# Side-chain swaps in a minibinder against a HicB family antitoxin

The target was a type II toxin-antitoxin system HicB family antitoxin from a Chloroflexota bacterium.

Target sequence: MRYTIVLEPEEDEVGGYAVSVPALPGCFSQGRTVDEALAHIREAIALHVGALRRDGERFPPDVTPIVAAVEVEPAEPQPVDATLFVDLDADEVPAGSLPG

Starting binder sequence: SERYERYFEKYSKTKRGAIIIFYVILRDTGSVEEALRIMEEGSKKYGPEALRYALEYLDEVVDFVRR

Folding the sequences together gives this model.
């Protein structure tokens, strides 16, 4: 059987890679290198699938994520009129006012 | 320990997530006793599921690690 995996660099002091399986929620591992992470996720997949079999559940089909990029412009902060802002926050910017 | 906290926060509410957390910790520590202690600590903060499923699947996970 074949399952797509996703590797992400760990950002903590330990480093390495976190790895997850889109088709198998809760199936994850990690490794100090890509090769170690791949070895560890193979083991985690085998355990996850073994537990599915024990429970009489069907093996999920693979899920292949689509990776894409979009360009965005950051939302501009609400303009602040320095002359009038002293009055209050409630009058000009009601429920939608979320200063950054 | 900070990694383990993230695992419990993200995965500990499901049977499969709890089983994998236990497996990862058991592989890291090499000790069933220590791994269960860590599962118990995680269950104090994130709910009883992690320890419960670790105990329920104890033999399966231990046998798997021994392969």
């Amino acid at each position: 059987m074949r399952y797509t995996i996703v590797l992400e660099p760990e950002e903590d002091e330990v480093g390495g890679y976190a790895v997850s399986v889109p088709a198998l929620p809760g199936c994850f591992s990690q490794g100090r290198t890509v090769d170690e992470a791949l070895a560890h996720i193979r083991e985690a997949i085998a355990l996850h699938v073994g537990a599915l079999r024990r429970d009489g559940e069907r093996f999920p089909p693979d899920v292949t994520p689509i990776v894409a990029a979009v360009e965005v412009e950051p939302a501009e902060p609400q303009p602040v009129d320095a002359t009038l802002f002293v009055d209050l926050d409630a009058d000009e910017v009601p429920a939608g006012s979320l200063p950054g | 320990s900070e990694r383990y906290e993230r695992y419990f926060e993200k995965y500990s509410k499901t049977k499969r997530g709890a089983i994998i957390i236990f497996y990862v910790i058991l592989r890291d520590t090499g000790s069933v006793e220590e791994a269960l202690r860590i599962m118990e600590e995680g269950s104090k903060k994130y709910g009883p599921e992690a320890l419960r499923y670790a105990l329920e699947y104890l033999d399966e996970v231990v046998d798997f690690v021994r392969r």

Every structure and binding effect described here was predicted by computation, not measured.

## 1. Position 6

Swapping R to Y at position 6 of the binder decreased predicted affinity. On helix 1, R6 had formed salt bridges with target E10 and D12, whereas tyrosine found no lasting contact. This acidic loop probably prefers a positive partner. The starting sequence remained the working design.

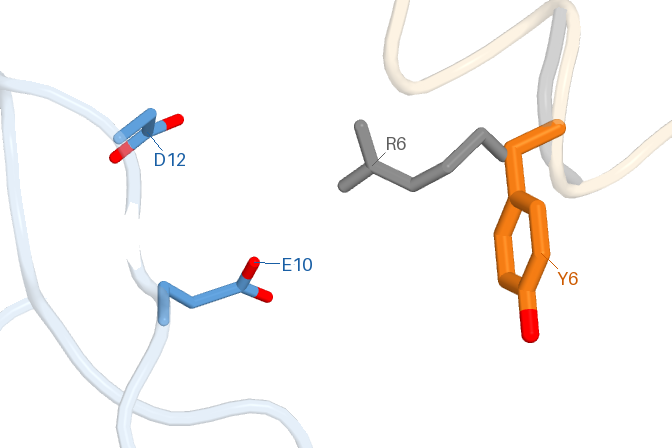
R to Y at position 6 beside target E10 and D12, with the old side chain gray, the new one orange and target residues blue. Here and below, any dashes link polar atoms that lie close in one sampled model; the text follows the consensus of the predictions, so the two can differ.

## 2. Position 24

V to H at position 24 was computed to be favorable, and this variant became the working design. The valine, on helix 2, had rested against target F28. Histidine kept that contact, reached target S29 and hydrogen-bonded to the F28 backbone. Its ring likely suits this strand because it can both cover surface and satisfy a polar backbone group.

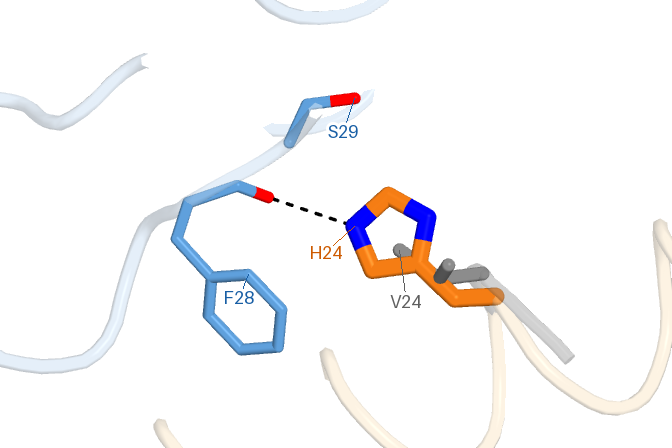
V to H at position 24, with target F28 and S29.

## 3. Position 20

For I to S at position 20, the predicted effect was strongly negative. The helix 2 isoleucine had nestled among target F28, A44 and L47. Serine still touched F28 and hydrogen-bonded to target H48 and the backbone of G26 and F28, but lost A44 and L47. Polar bonds apparently could not replace the nonpolar packing, so I20 stayed.

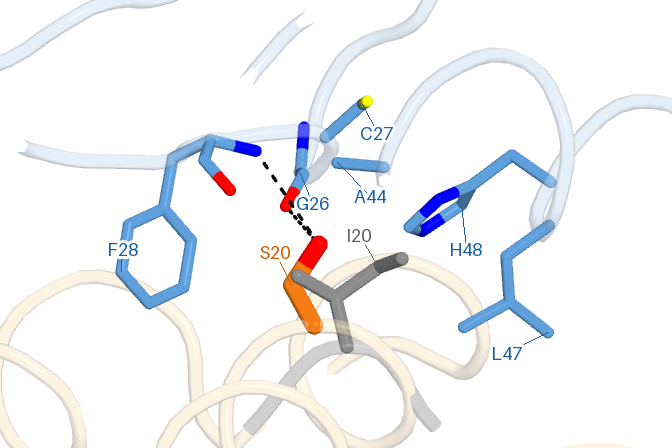
I to S at position 20, with target G26, F28, A44, L47 and H48.

## 4. Position 17

Predicted affinity decreased with G to S at position 17, and the swap was dropped. This helix 2 glycine had only grazed target G26 and F28, while serine sat against G26. The helix may pass too close to the target loop to accommodate a side chain comfortably.

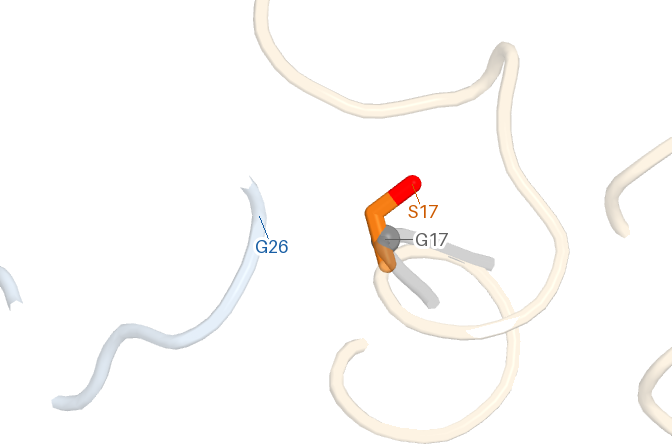
G to S at position 17, with target G26.

## 5. Position 64

F to I at position 64 increased predicted affinity and entered the working design. On helix 4, isoleucine kept the ring's contacts with target E43 and L47 but gave up A46. Elsewhere, binder R3 and Y23 gained hydrogen bonds to the target backbone at G15 and H40, respectively. A smaller side chain may have let the binder settle better.

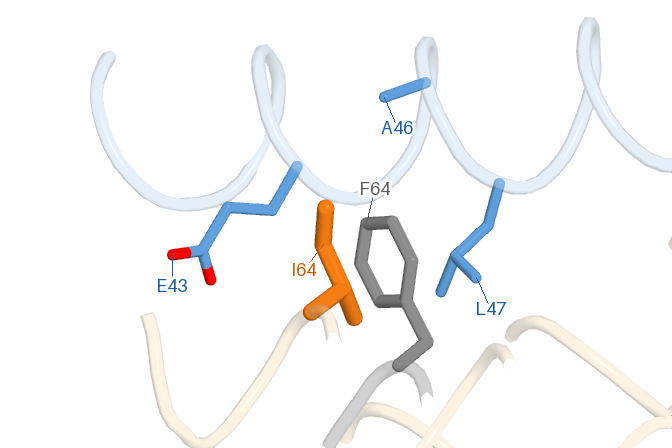
F to I at position 64, with target E43, A46 and L47.

## 6. Positions 16 and 21

Together, R to Y at position 16 and I to R at position 21 were computed to be highly unfavorable, and the pair was discarded. Both lay on helix 2. Y16 preserved packing against target H48, A51 and L52, replacing salt bridges to D55 and E57 with a hydrogen bond to D55. R21 lost the isoleucine's contact with target F28. Putting a charge beside that ring was a plausible cost, though this variant did not separate the swaps.

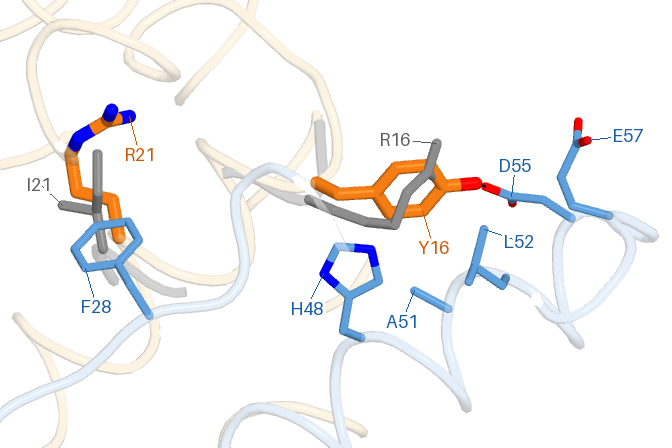
R to Y at position 16 and I to R at position 21, with target F28, H48, A51, L52, D55 and E57.

## 7. Positions 11 and 57

Combining Y to W at position 11 with Y to H at position 57 sharply decreased predicted affinity. On helix 1, W11 lost the tyrosine's hold on target G26 and F28. On helix 4, H57 stayed against target A51 and R54 but hydrogen-bonded to R54 instead of D55. Either change could have been responsible, and both tyrosines were retained.

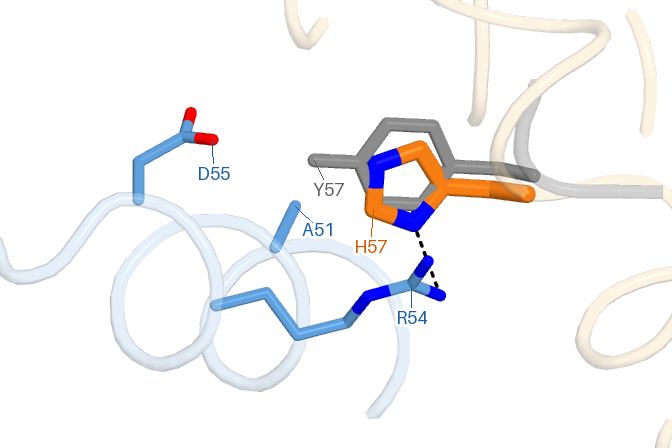
Y to H at position 57, with target A51, R54 and D55.

## 8. Position 20

I to A at position 20 had a negative predicted effect and was set aside. Alanine reached target F28 but fell short of A44 and L47. Since it added no polar group, the result suggested that lost bulk was also part of the trouble with serine.

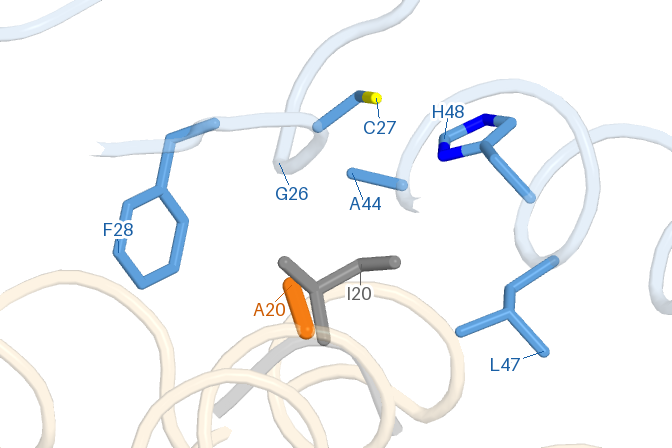
I to A at position 20, with target F28, A44 and L47.

## 9. Position 60

With E to D at position 60, predicted affinity was essentially unchanged, and E60 stayed. Both acids formed a salt bridge from helix 4 to target R54, although binder E56 lost its own bridge to that arginine in the variant. Side-chain length seemed to matter little while the charge was preserved.

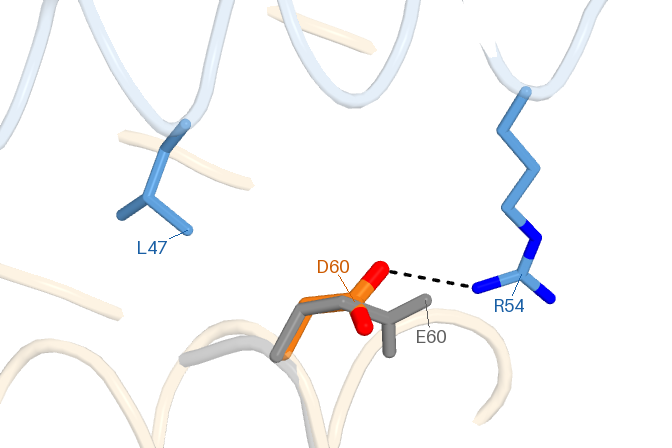
E to D at position 60, with target L47 and R54.

## 10. Position 23

Y to L at position 23 was computed to be neutral and was not adopted. The helix 2 tyrosine had hydrogen-bonded to target E43 and the H40 backbone. Leucine gave up those bonds, kept the packing against target E43 and L47, and added A44. The extra nonpolar contact may have offset the loss.

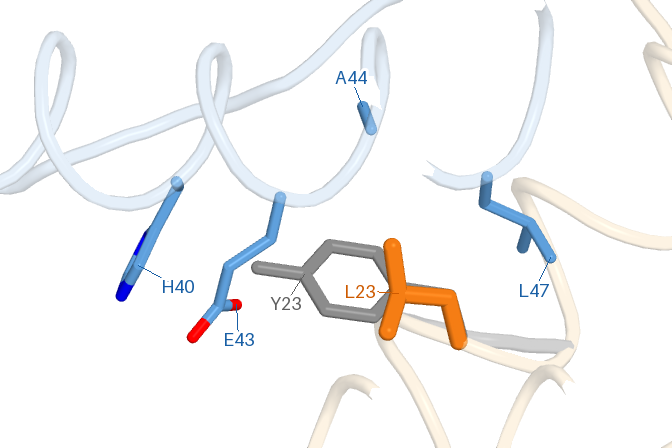
Y to L at position 23, with target H40, E43, A44 and L47.

## 11. Position 23

Y to H at position 23 left predicted affinity about level. Histidine lay against target H40, E43, A44 and L47, keeping a hydrogen bond to E43 but not to the H40 backbone. The position appeared to accept varied side chains that covered E43 and L47. The working design kept Y23.

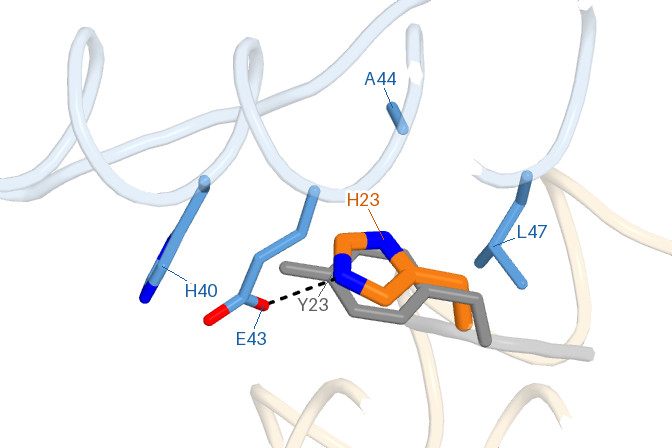
Y to H at position 23, with target H40, E43, A44 and L47.

## 12. Positions 17 and 19

The predicted effect of G to Q at position 17 with I to M at position 19 was strongly negative, and neither was kept. Where the old helix 2 residues had made only glancing contact, Q17 pressed against target G26, and M19 against target L47 and A51. Crowding at position 17 would fit the earlier serine result, but the methionine's share remained unknown.

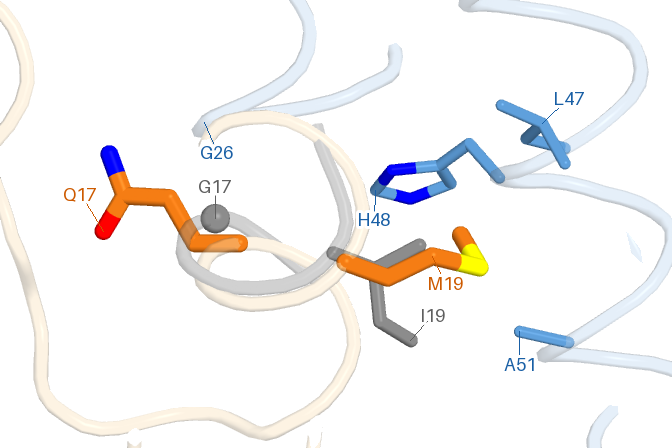
G to Q at position 17 and I to M at position 19, with target G26, L47, H48 and A51.

## 13. Position 56

E to W at position 56 was computed to be unfavorable, so E56 remained. The binder's helix 4 backbone still hydrogen-bonded to target R54, but the glutamate's salt bridge gave way to tryptophan packing. Binder R3 also lost its bridge to target D12. Aromatic contact with R54 apparently did not make up for these losses.

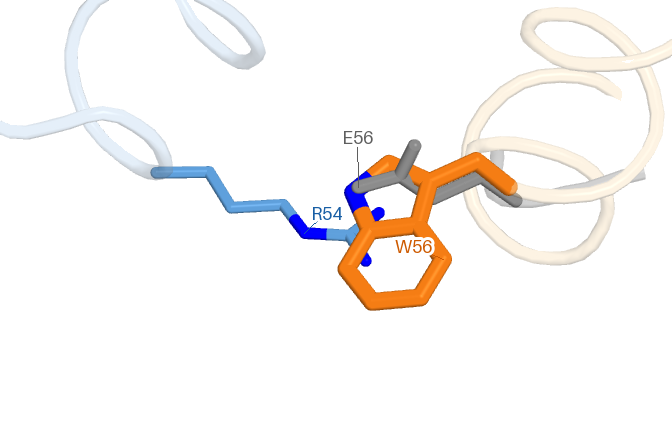
E to W at position 56, with target R54.

## 14. Position 16

Predicted affinity hardly moved with R to V at position 16, and the working design stood. Valine touched only target H48, giving up A51, L52 and the salt bridges to D55 and E57. Those bridges may have contributed little overall, as often happens when water competes for charged groups.

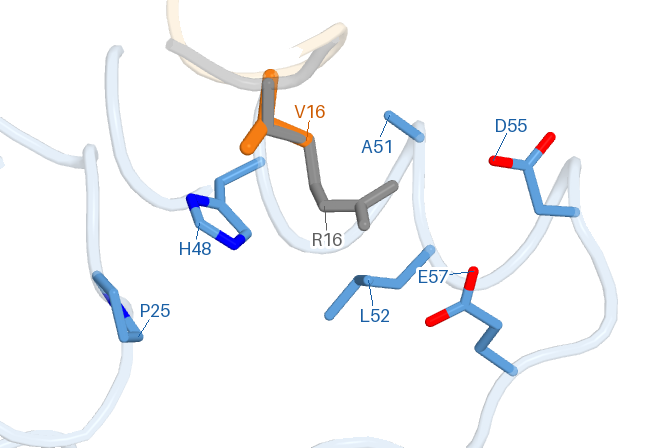
R to V at position 16, with target H48, A51, L52, D55 and E57.

## 15. Positions 2 and 64

E to R at position 2 plus I to F at position 64 decreased predicted affinity, and both were dropped. Neither residue at position 2, on helix 1, engaged the target steadily. F64 regained target A46, while binder R3 lost its contacts with target G15 and Q30. This agreed with the earlier preference for isoleucine, although the charge reversal could also have contributed.

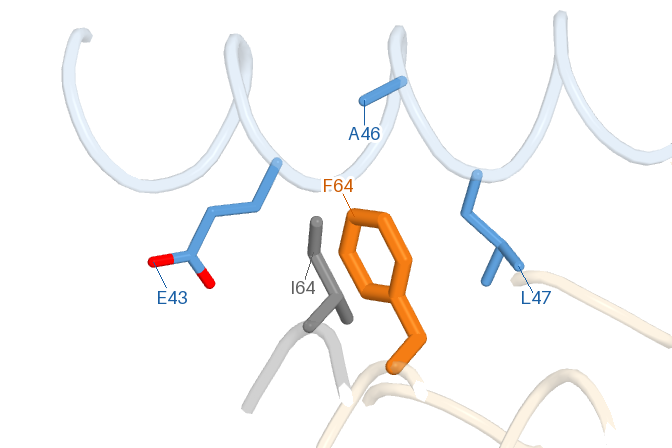
I to F at position 64, with target E43, A46 and L47.

## 16. Positions 16 and 60

Pairing R to Y at position 16 with E to D at position 60 had a positive predicted effect, and both joined the working design. Y16 covered target H48, A51 and L52 and hydrogen-bonded to D55, in place of the arginine's salt bridges. D60 maintained the bridge to target R54.

The aspartate alone had been neutral, which pointed to the tyrosine or the combination. A rigid ring may suit this partly nonpolar patch better than a flexible arginine. The result also cast suspicion on binder R21 in variant 6.

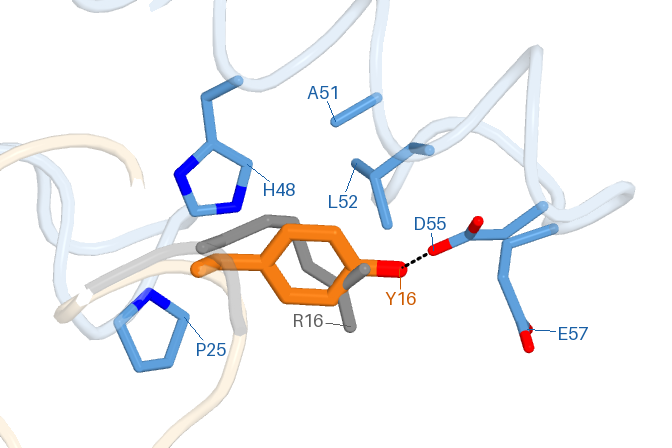
R to Y at position 16, with target H48, A51, L52, D55 and E57.

## 17. Positions 7 and 57

A variant with Y to F at position 7 and Y to W at position 57 was computed to be unfavorable and went no further. On helix 1, F7 kept target F28 and added Q30. W57 retained target A51 and R54 but lost the hydrogen bond to D55. Histidine had lost it too, suggesting that the tyrosine hydroxyl was useful, though position 57 was never changed alone.

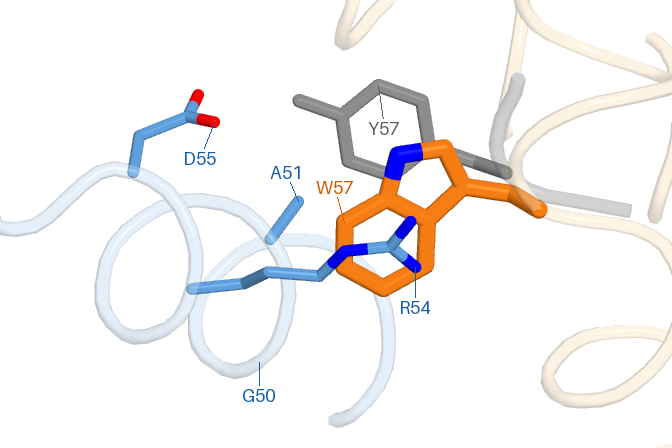
Y to W at position 57, with target A51, R54 and D55.

## 18. Position 20

I to S at position 20, now made in the updated working design, decreased predicted affinity. Serine again hydrogen-bonded to the target backbone at G26 and F28 while losing A44 and L47. The apparent need for nonpolar bulk had outlasted the changes elsewhere, and I20 was kept.

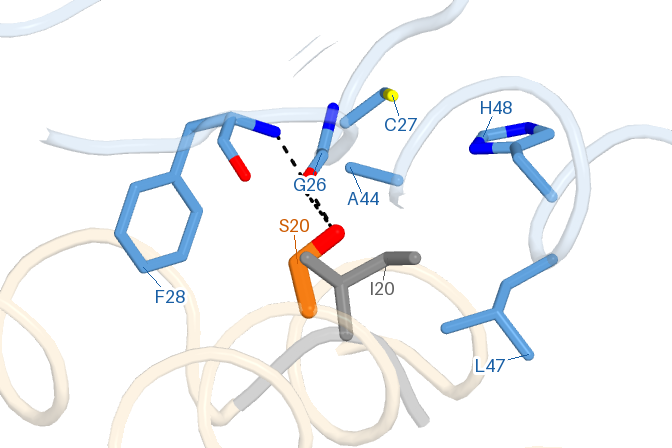
I to S at position 20, with target G26, F28, A44 and L47.

## 19. Position 64

I to V at position 64 made no appreciable difference to predicted affinity, so I64 stayed. Valine met target E43 and L47 just as isoleucine had, suggesting that a compact branched side chain was sufficient.

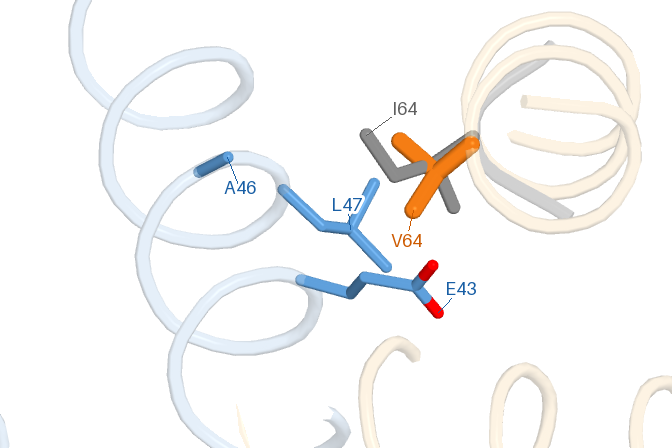
I to V at position 64, with target E43, A46 and L47.

## The final design

The best design overall was variant 16, carrying V to H at position 24, F to I at position 64, R to Y at position 16 and E to D at position 60. It was computed to be far more favorable than the start, and its interface was predicted with confidence.

Final binder sequence: SERYERYFEKYSKTKYGAIIIFYHILRDTGSVEEALRIMEEGSKKYGPEALRYALEYLDDVVDIVRR

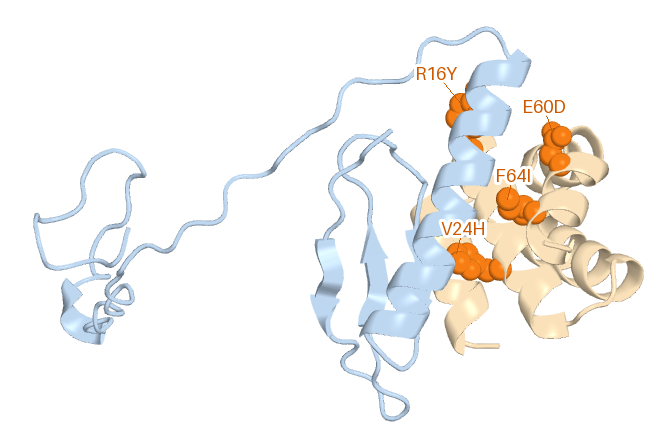
The whole final complex, with the target pale blue, the binder pale orange and the side chains that differ from the start as orange spheres.

## What this target wants from a binder

The predictions favored a nonpolar center over target F28, A44 and L47, spanned by binder I20. In the final model, binder Y7, Y11 and I21 also surrounded F28, while I19, Y23, V61 and I64 covered L47. Position 64 did best with isoleucine or valine, and position 23 accepted tyrosine, leucine or histidine.

Around that center, the predictions favored rings that both packed and hydrogen-bonded: binder H24 at the target's F28 strand and, on evidence from paired swaps, Y16 and Y57 at target D55. At the edges they favored complementary charge, with binder R6 facing the acidic loop at target D12 and acids at positions 56 and 60 near target R54.

The changes to avoid, by these predictions, were shrinking position 20, adding a side chain at glycine 17, keeping phenylalanine at 64, and trading the charges at 6 or 56 for aromatic rings. Arginine at 21 and tryptophan at 11 were suspect, though neither was tested alone. Added contacts did not reliably increase predicted affinity: a new hydrogen bond seemed to help at position 24, where the packing survived, but not at position 20, where much of it was lost.